# Fitting a minibinder to the C-terminal domain of Spo0A

A methionine in a loop between two helices marks this site on the C-terminal domain of the sporulation initiation factor Spo0A from Ruminococcus. The flanking helices mix hydrophobic side chains with acidic ones.

Target sequence: MKQKIEVEIVKTLLNLGIAPNTKGYRYLRDSIFICVTSEEKNLSFNKDIYVRIAKEYNTSEASIERAVRHAIKTGWHRHNDDLAELIFMNTLQSTNDVPTNSVFIYTVAEWTRVNMKEKEENGSSD

Starting minibinder, 79 residues: PAALIEMGLRHIDTPASKRIVRAALEDFFDNPSEENFRRLLKALRENYVLDSPEQRTDFMRFNVRLYRAYQRAMAALAQ

This is the structural model for those sequences.
């Protein structure tokens, strides 16, 4: 189950233009994974996600935020337009706007959770 | 596609908005194309009303299924 979740996250990040093998990509993947797999109440972006990632990579939360911001901003112009519209339809007024770090992470996490549930029920691996 | 069409209308509140979105859904499923898909996305964005986290999640489920239907249709046209 957890391996399938990571695969879905990676596939989505690539389609949203996130360059693989960058610090921002790894931080995004792990941040989204925490969001998807956590059952904890009140999981906060600043207190829970970035703290856990900073500890794992032995770096600062500010460094993580900057790397994530850079990855999203530089990748946004390469995204698959149709997929970006479907994922962000209800969290952005337009996909011409670059999402904030929190909007990106939380929205992709919800898309991932729903995709995993749909694969279980109706989805083939296409 | 009738079940997916009804799913897409679940969180649209007014009859006028439902008619607009239903027409766009039917146009896409009757004649799949990038143009009709993008017209459908515009209709959804302009007419969908979400008042709760539960509605947002259910709308996302519809969007996941719609994307898979789009990918299947485009793959079929490429052959």
């Amino acid at each position: 189950m957890k391996q399938k979740i990571e695969v879905e996250i990676v596939k989505t990040l690539l389609n949203l233009g996130i360059a693989p093998n960058t610090k921002g990509y790894r931080y995004l993947r792990d941040s989204i994974f925490i969001c998807v797999t956590s059952e904890e109440k009140n999981l906060s972006f600043n207190k829970d996600i970035y703290v856990r990632i900073a500890k794992e990579y032995n770096t600062s939360e500010a460094s993580i935020e900057r790397a994530v911001r850079h990855a999203i901003k530089t990748g946004w112009h390469r995204h698959n337009d149709d997929l970006a519209e479907l994922i962000f339809m209800n969290t952005l007024q337009s996909t011409n706007d670059v999402p904030t770090n929190s909007v990106f992470i939380y929205t992709v996490a919800e898309w991932t959770r729903v995709n995993m549930k749909e694969k279980e029920e109706n989805g083939s691996s296409d | 596609p009738a079940a997916l069409i009804e799913m897409g209308l679940r969180h649209i509140d007014t009859p006028a908005s439902k008619r607009i979105v239903r027409a766009a859904l039917e146009d896409f499923f009757d004649n799949p194309s990038e143009e009709n898909f993008r017209r459908l996305l515009k209709a959804l964005r302009e007419n969908y009303v979400l008042d709760s986290p539960e509605q947002r999640t259910d709308f996302m489920r519809f969007n996941v299924r719609l994307y898979r239907a789009y990918q299947r249709a485009m793959a079929a046209l490429a052959q």

The structures and binding effects described here are computed predictions, not measurements.

At the start, binder helix 3 lies against target D82, E85, L86 and the loop methionine, M89. Binder helix 4 shares that surface and extends to the target helix bearing W111, V114 and E118. Each variant is made from the best design so far, called the parent, and is compared with it.

## Helix 3 and the methionine loop

Modelling R45Q with F59H suggests poorer binding to the target. In the parent, R45 on helix 3 forms a salt bridge with target E85 and hydrogen bonds to the backbone of M89, L92 and Q93, while F59 on helix 4 rests against target M89 and N90. Both replacements only graze the loop. Glutamine lacks arginine's reach and charge, and histidine is more polar than phenylalanine, so either could be responsible.

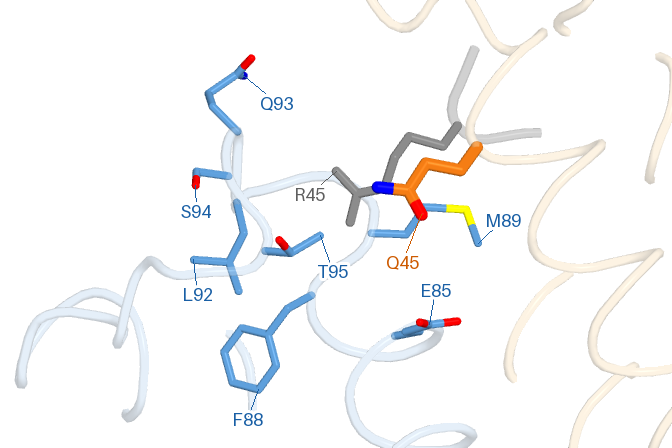
R45Q, with the old side chain in gray, the new one in orange and target residues, including E85, M89, L92 and Q93, in blue. Throughout, dashed lines are the polar contacts of just the one model drawn; a bond that most other predictions lack is treated as absent in the text.

The predicted effect of L41Y on binding is detrimental. This helix 3 leucine lies against target E85 and L86, whereas tyrosine keeps only E85. Binder L44, T57 and F59 also lose contacts with target M89, E110 and N90, respectively, suggesting that the larger ring shifts how this parent sits.

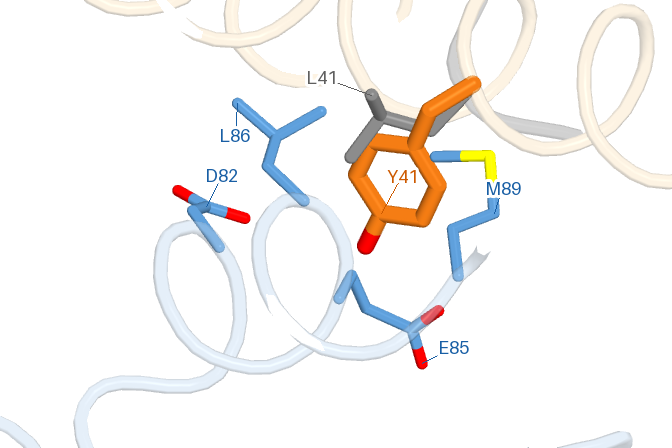
L41Y beside target D82, E85, L86 and M89.

Per the model, R45M with V64Y probably impairs recognition of the target severely. No reliable bound arrangement emerges, so the new contacts are unknown. Methionine cannot reproduce arginine's polar bonds, and tyrosine may crowd the spot where V64, on helix 4, meets target W111, V114, N115 and E118.

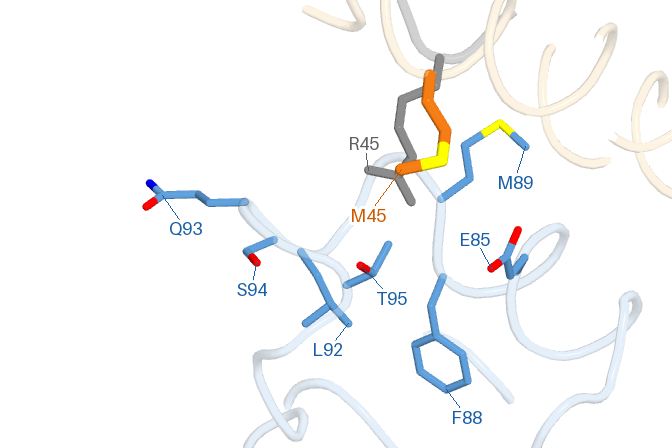
R45M, with target E85 and the stretch that includes M89, L92 and Q93.

## Helix 1, away from the contact surface

The binder carrying H11F is predicted to outperform the parent. Neither side chain at this helix 1 position makes a lasting contact with the target. Elsewhere, binder L41, R45 and Y67 gain packing against target D82, E85 and W111, respectively, while binder T57 loses its bond to E110 and F59 its contact with N90. The effect may be indirect, through the binder's own fold, but the contacts do not establish a cause. H11F is carried forward.

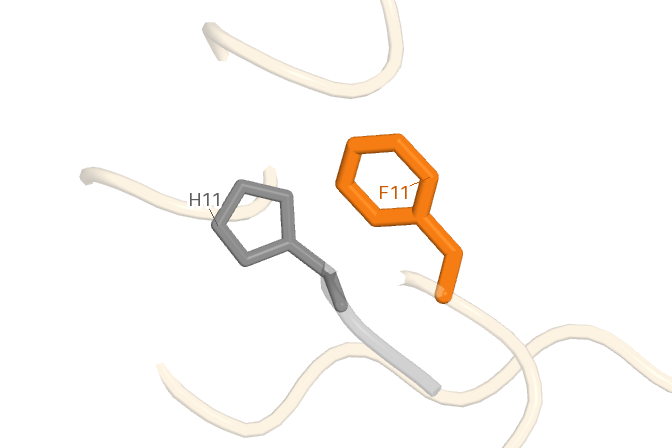
H11F, with no target residue near enough to be drawn.

## Across the face of helices 3 and 4

L41N with Y67K is expected to disfavor complex formation strongly. In the parent, both L41 and helix 4's Y67 touch target L86, and neither replacement does. N41 gains a hydrogen bond to the backbone of target D82, but binder Y70 loses its own bond to that residue. Stripping hydrophobic cover from L86 is a plausible cause, though the two mutations cannot be separated.

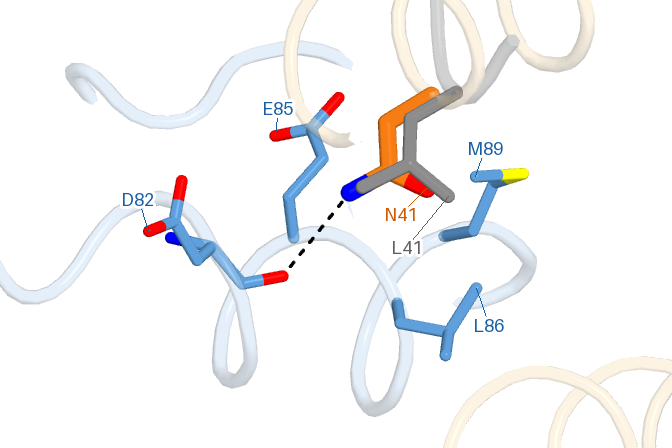
L41N among target D82, E85, L86 and M89.

Modelling R45W with R61K suggests much poorer binding. Tryptophan spreads over target E85, F88, M89 and Q93 through T95, but gives up the salt bridge and backbone hydrogen bonds. On helix 4, K61 keeps target V114 yet loses arginine's salt bridge to E118. Broader packing apparently does not make up for the missing polar bonds.

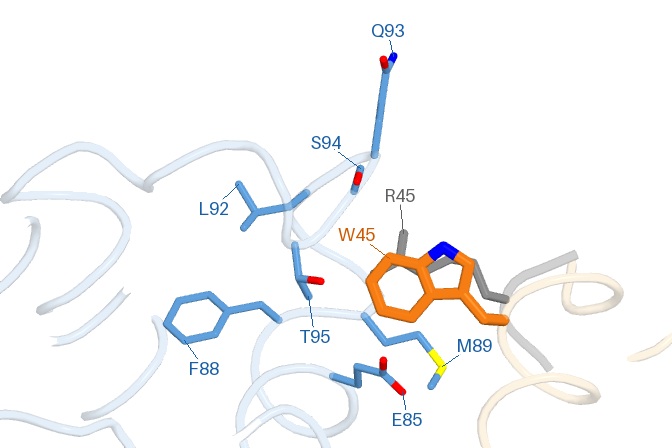
R45W with target E85, F88, M89 and L92 through T95.

The computed effect of R45L with Y70N is strongly detrimental. Leucine only brushes target E85 and M89. On helix 4, Y70 packs against target D82 and hydrogen bonds to it, while the shorter asparagine holds no stable contact. Two polar attachments disappear together, and either loss may matter.

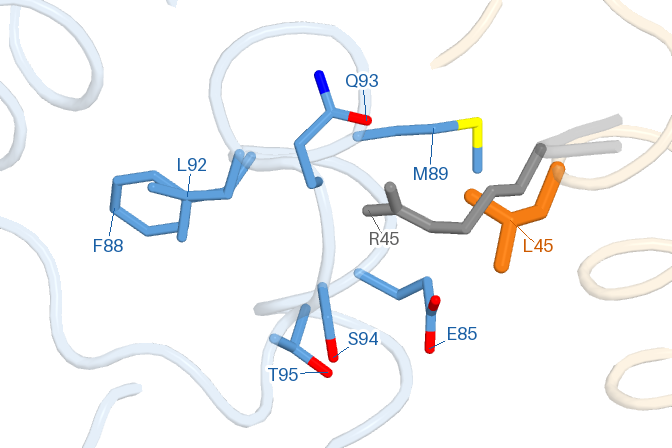
R45L alongside target E85, M89, L92 and Q93.

Per the model, Y48P with R68D probably impairs recognition. In this parent, Y48 in the binder loop lies against target M89 and N90 and bonds to the M89 backbone, while R68 on helix 4 hydrogen bonds to target N115. Neither replacement keeps a steady contact. Proline also restricts the backbone, and aspartate brings negative charge toward an acidic surface, so the cause is ambiguous here.

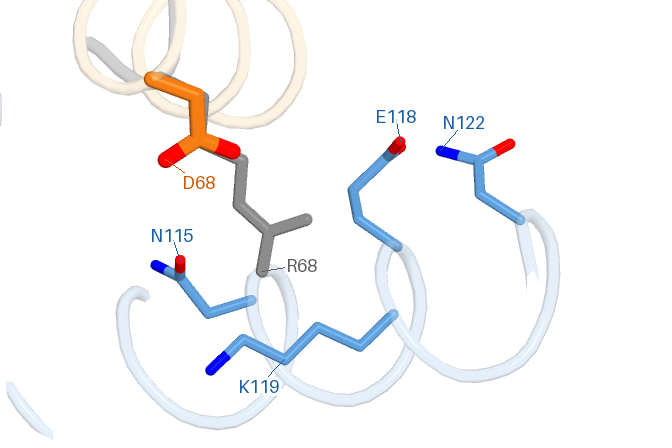
R68D with target N115, E118, K119 and N122.

With Y67W, the binder outperforms the parent in predicted binding. Tryptophan retains tyrosine's contacts with target L83, L86 and W111 and adds D82. The larger ring system probably covers this mostly hydrophobic patch more completely, and no other contact changes. Y67W joins H11F in the parent.

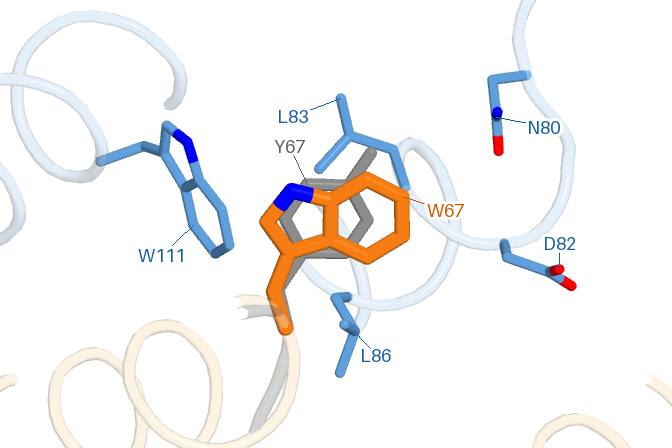
Y67W among target N80, D82, L83, L86 and W111.

F37V with R72K is expected to disfavor complex formation. On helix 3, F37 reaches both target D82 and L86, while the smaller valine reaches only D82. Position 72 on helix 4 has no persistent contact before or after. Lost packing on L86 is therefore the likelier explanation, although F37V is not tested alone.

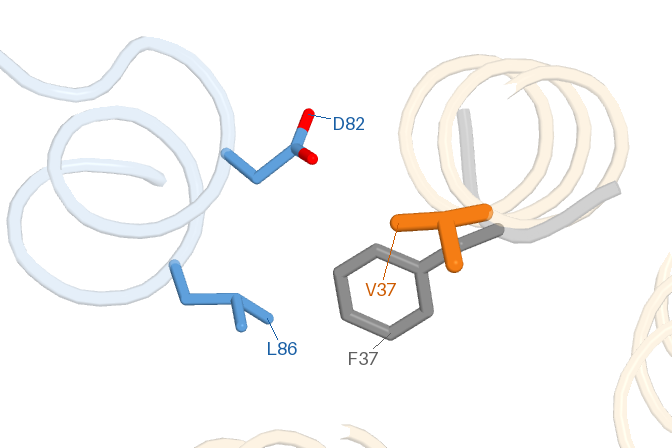
F37V next to target D82 and L86.

## Helix 4 and the loop leading into it

Modelling R61Y suggests essentially unchanged binding. Arginine's salt bridge to target E118 gives way to a ring that lies against V114 and E118 and hydrogen bonds to E121. Binder R65 also loses its bridge to E118, while binder V64 and R68 gain packing there and T57 bonds to target E110. Gains and losses seem to balance, and the parent keeps R61.

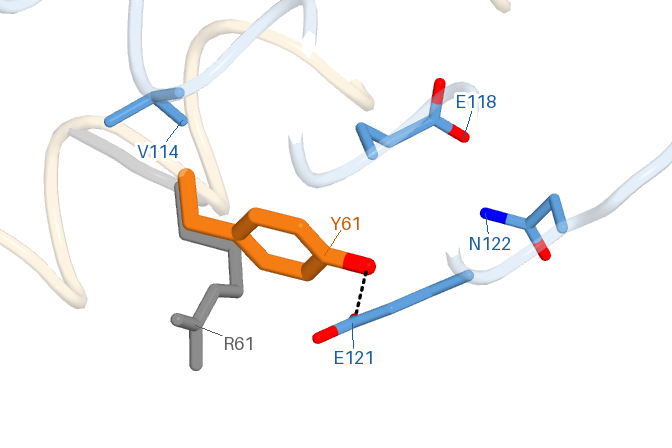
R61Y with target V114, E118, E121 and N122.

The predicted effect of Y48K with R68K is favorable. K48 gives up tyrosine's bond to the target M89 backbone, but still rests on M89 and adds packing and a hydrogen bond with N90. Position 68 only skims the target, whether as this parent's arginine or as lysine. Binder F59 regains target N90, and binder R61 forms a salt bridge with E121. The contacts point toward position 48 without isolating it, and both mutations are carried forward.

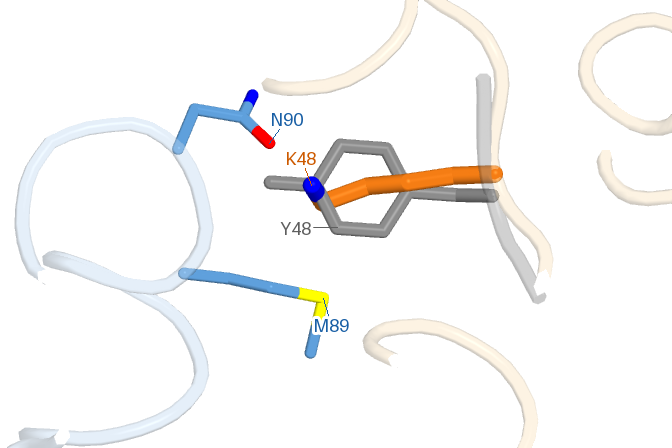
Y48K beside target M89 and N90.

Per the model, N63F probably weakens recognition greatly. This helix 4 asparagine both touches target L86 and hydrogen bonds to its backbone. Phenylalanine contacts L86 and M89 but cannot make that bond, and binder L41 loses contact with target D82. An unpartnered backbone group, added bulk or both could account for the penalty, even in such hydrophobic surroundings.

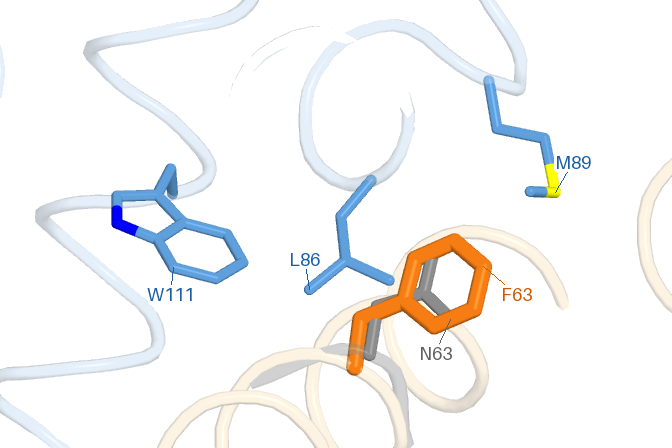
N63F with target L86, M89 and W111.

The binder carrying K68D roughly matches the parent in predicted binding. Lysine makes only glancing contact with target N115 and E118, and aspartate makes none that persists. Tolerance of a charge reversal suggests that this position contributes little, and that proline was the larger problem in the earlier Y48P and R68D pair, although the parents differ. K68 stays.

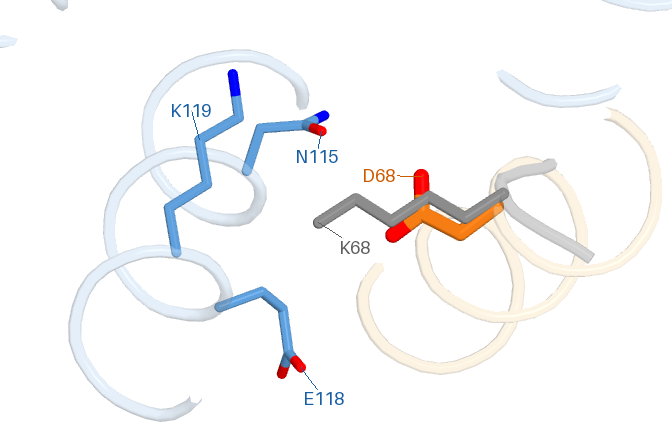
K68D with target N115, E118 and K119.

## Helix 3 and the aspartate patch

L41Y with T57R is expected to leave complex formation largely unaffected. Tyrosine gives up target L86 and M89 but hydrogen bonds to D82, and position 57 on helix 4 scarcely reaches target E110 with either side chain. Binder K48 loses target N90, while binder R72 gains a salt bridge with D126. L41Y alone is unfavorable in the starting design, so the new bonds, T57R or the changed parent may compensate here. Neither mutation is kept.

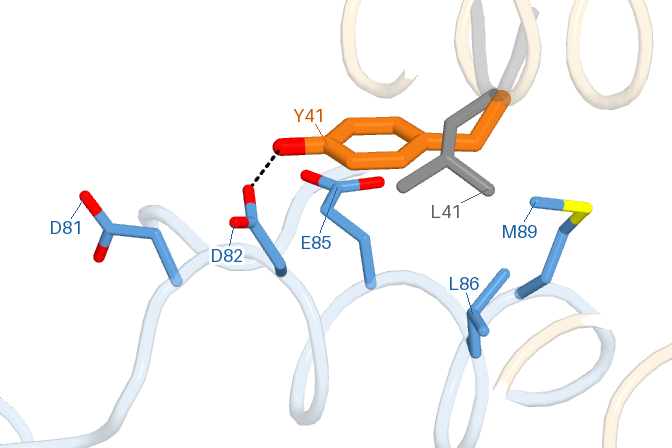
L41Y with target D81, D82, E85, L86 and M89.

Modelling D13A with E34R suggests little change in binding. Position 13, in a binder loop, has no stable target contact in either form. On helix 3, E34 sits near the like-charged target D82, and arginine replaces that apparent repulsion with salt bridges to D81 and D82. However, binder R38 loses its bridge to D81, L41 its contact with D82, and K48 its bond to N90. The two arginines may simply compete for the same acidic patch, and the parent is retained.

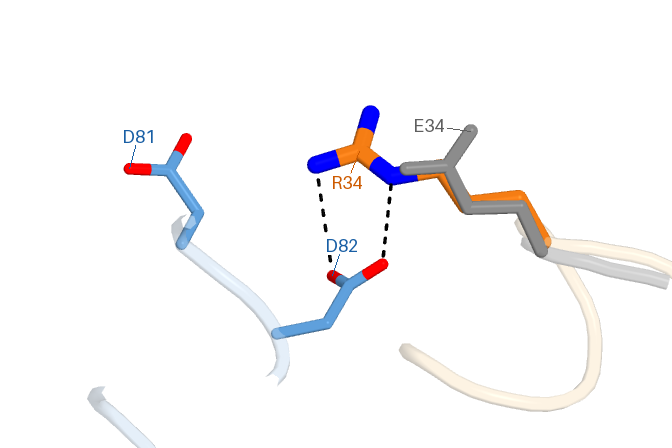
E34R beside target D81 and D82.

## The interface as a whole

The best design carries H11F, Y48K, Y67W and R68K, and its predicted binding is far better than that of the starting design.

Final sequence: PAALIEMGLRFIDTPASKRIVRAALEDFFDNPSEENFRRLLKALRENKVLDSPEQRTDFMRFNVRLWKAYQRAMAALAQ

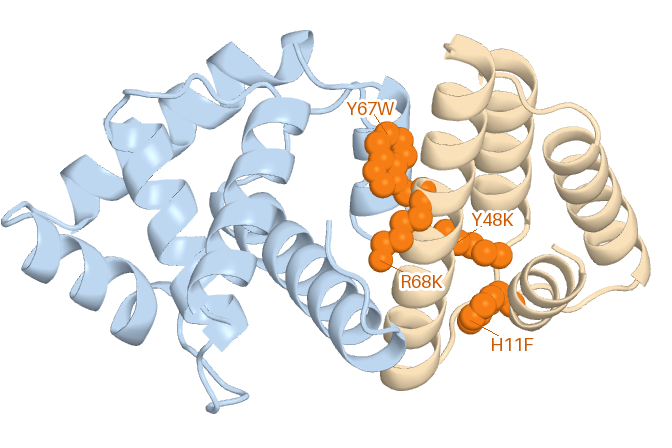
The final complex, with the target in pale blue, the binder in pale orange and the side chains that differ from the start as orange spheres.

The predictions favor a hydrophobic center. Binder F37, L41 and a large aromatic at 67, preferably tryptophan, surround target L86. Binder L44 and F59 cover target M89, while binder M60 and V64 meet target W111 and V114.

Around that center, they favor well-placed polar groups: arginine at binder position 45 for target E85 and the loop backbone, asparagine at 63 for the L86 backbone and, on evidence from paired mutations, tyrosine at 70 for D82 and lysine at 48 for N90. Binder R38, R61 and R65 pair with the acidic rim, although tyrosine serves about as well at 61. Away from the target, phenylalanine is preferred to histidine at 11.

The changes to avoid, by these predictions, are replacing R45 (every paired variant that does so fares worse), putting a bulky nonpolar ring at 63, shrinking the hydrophobic side chains around target L86 or making them polar, and probably placing proline at 48. Charge at binder positions 34 and 68 appears to matter little.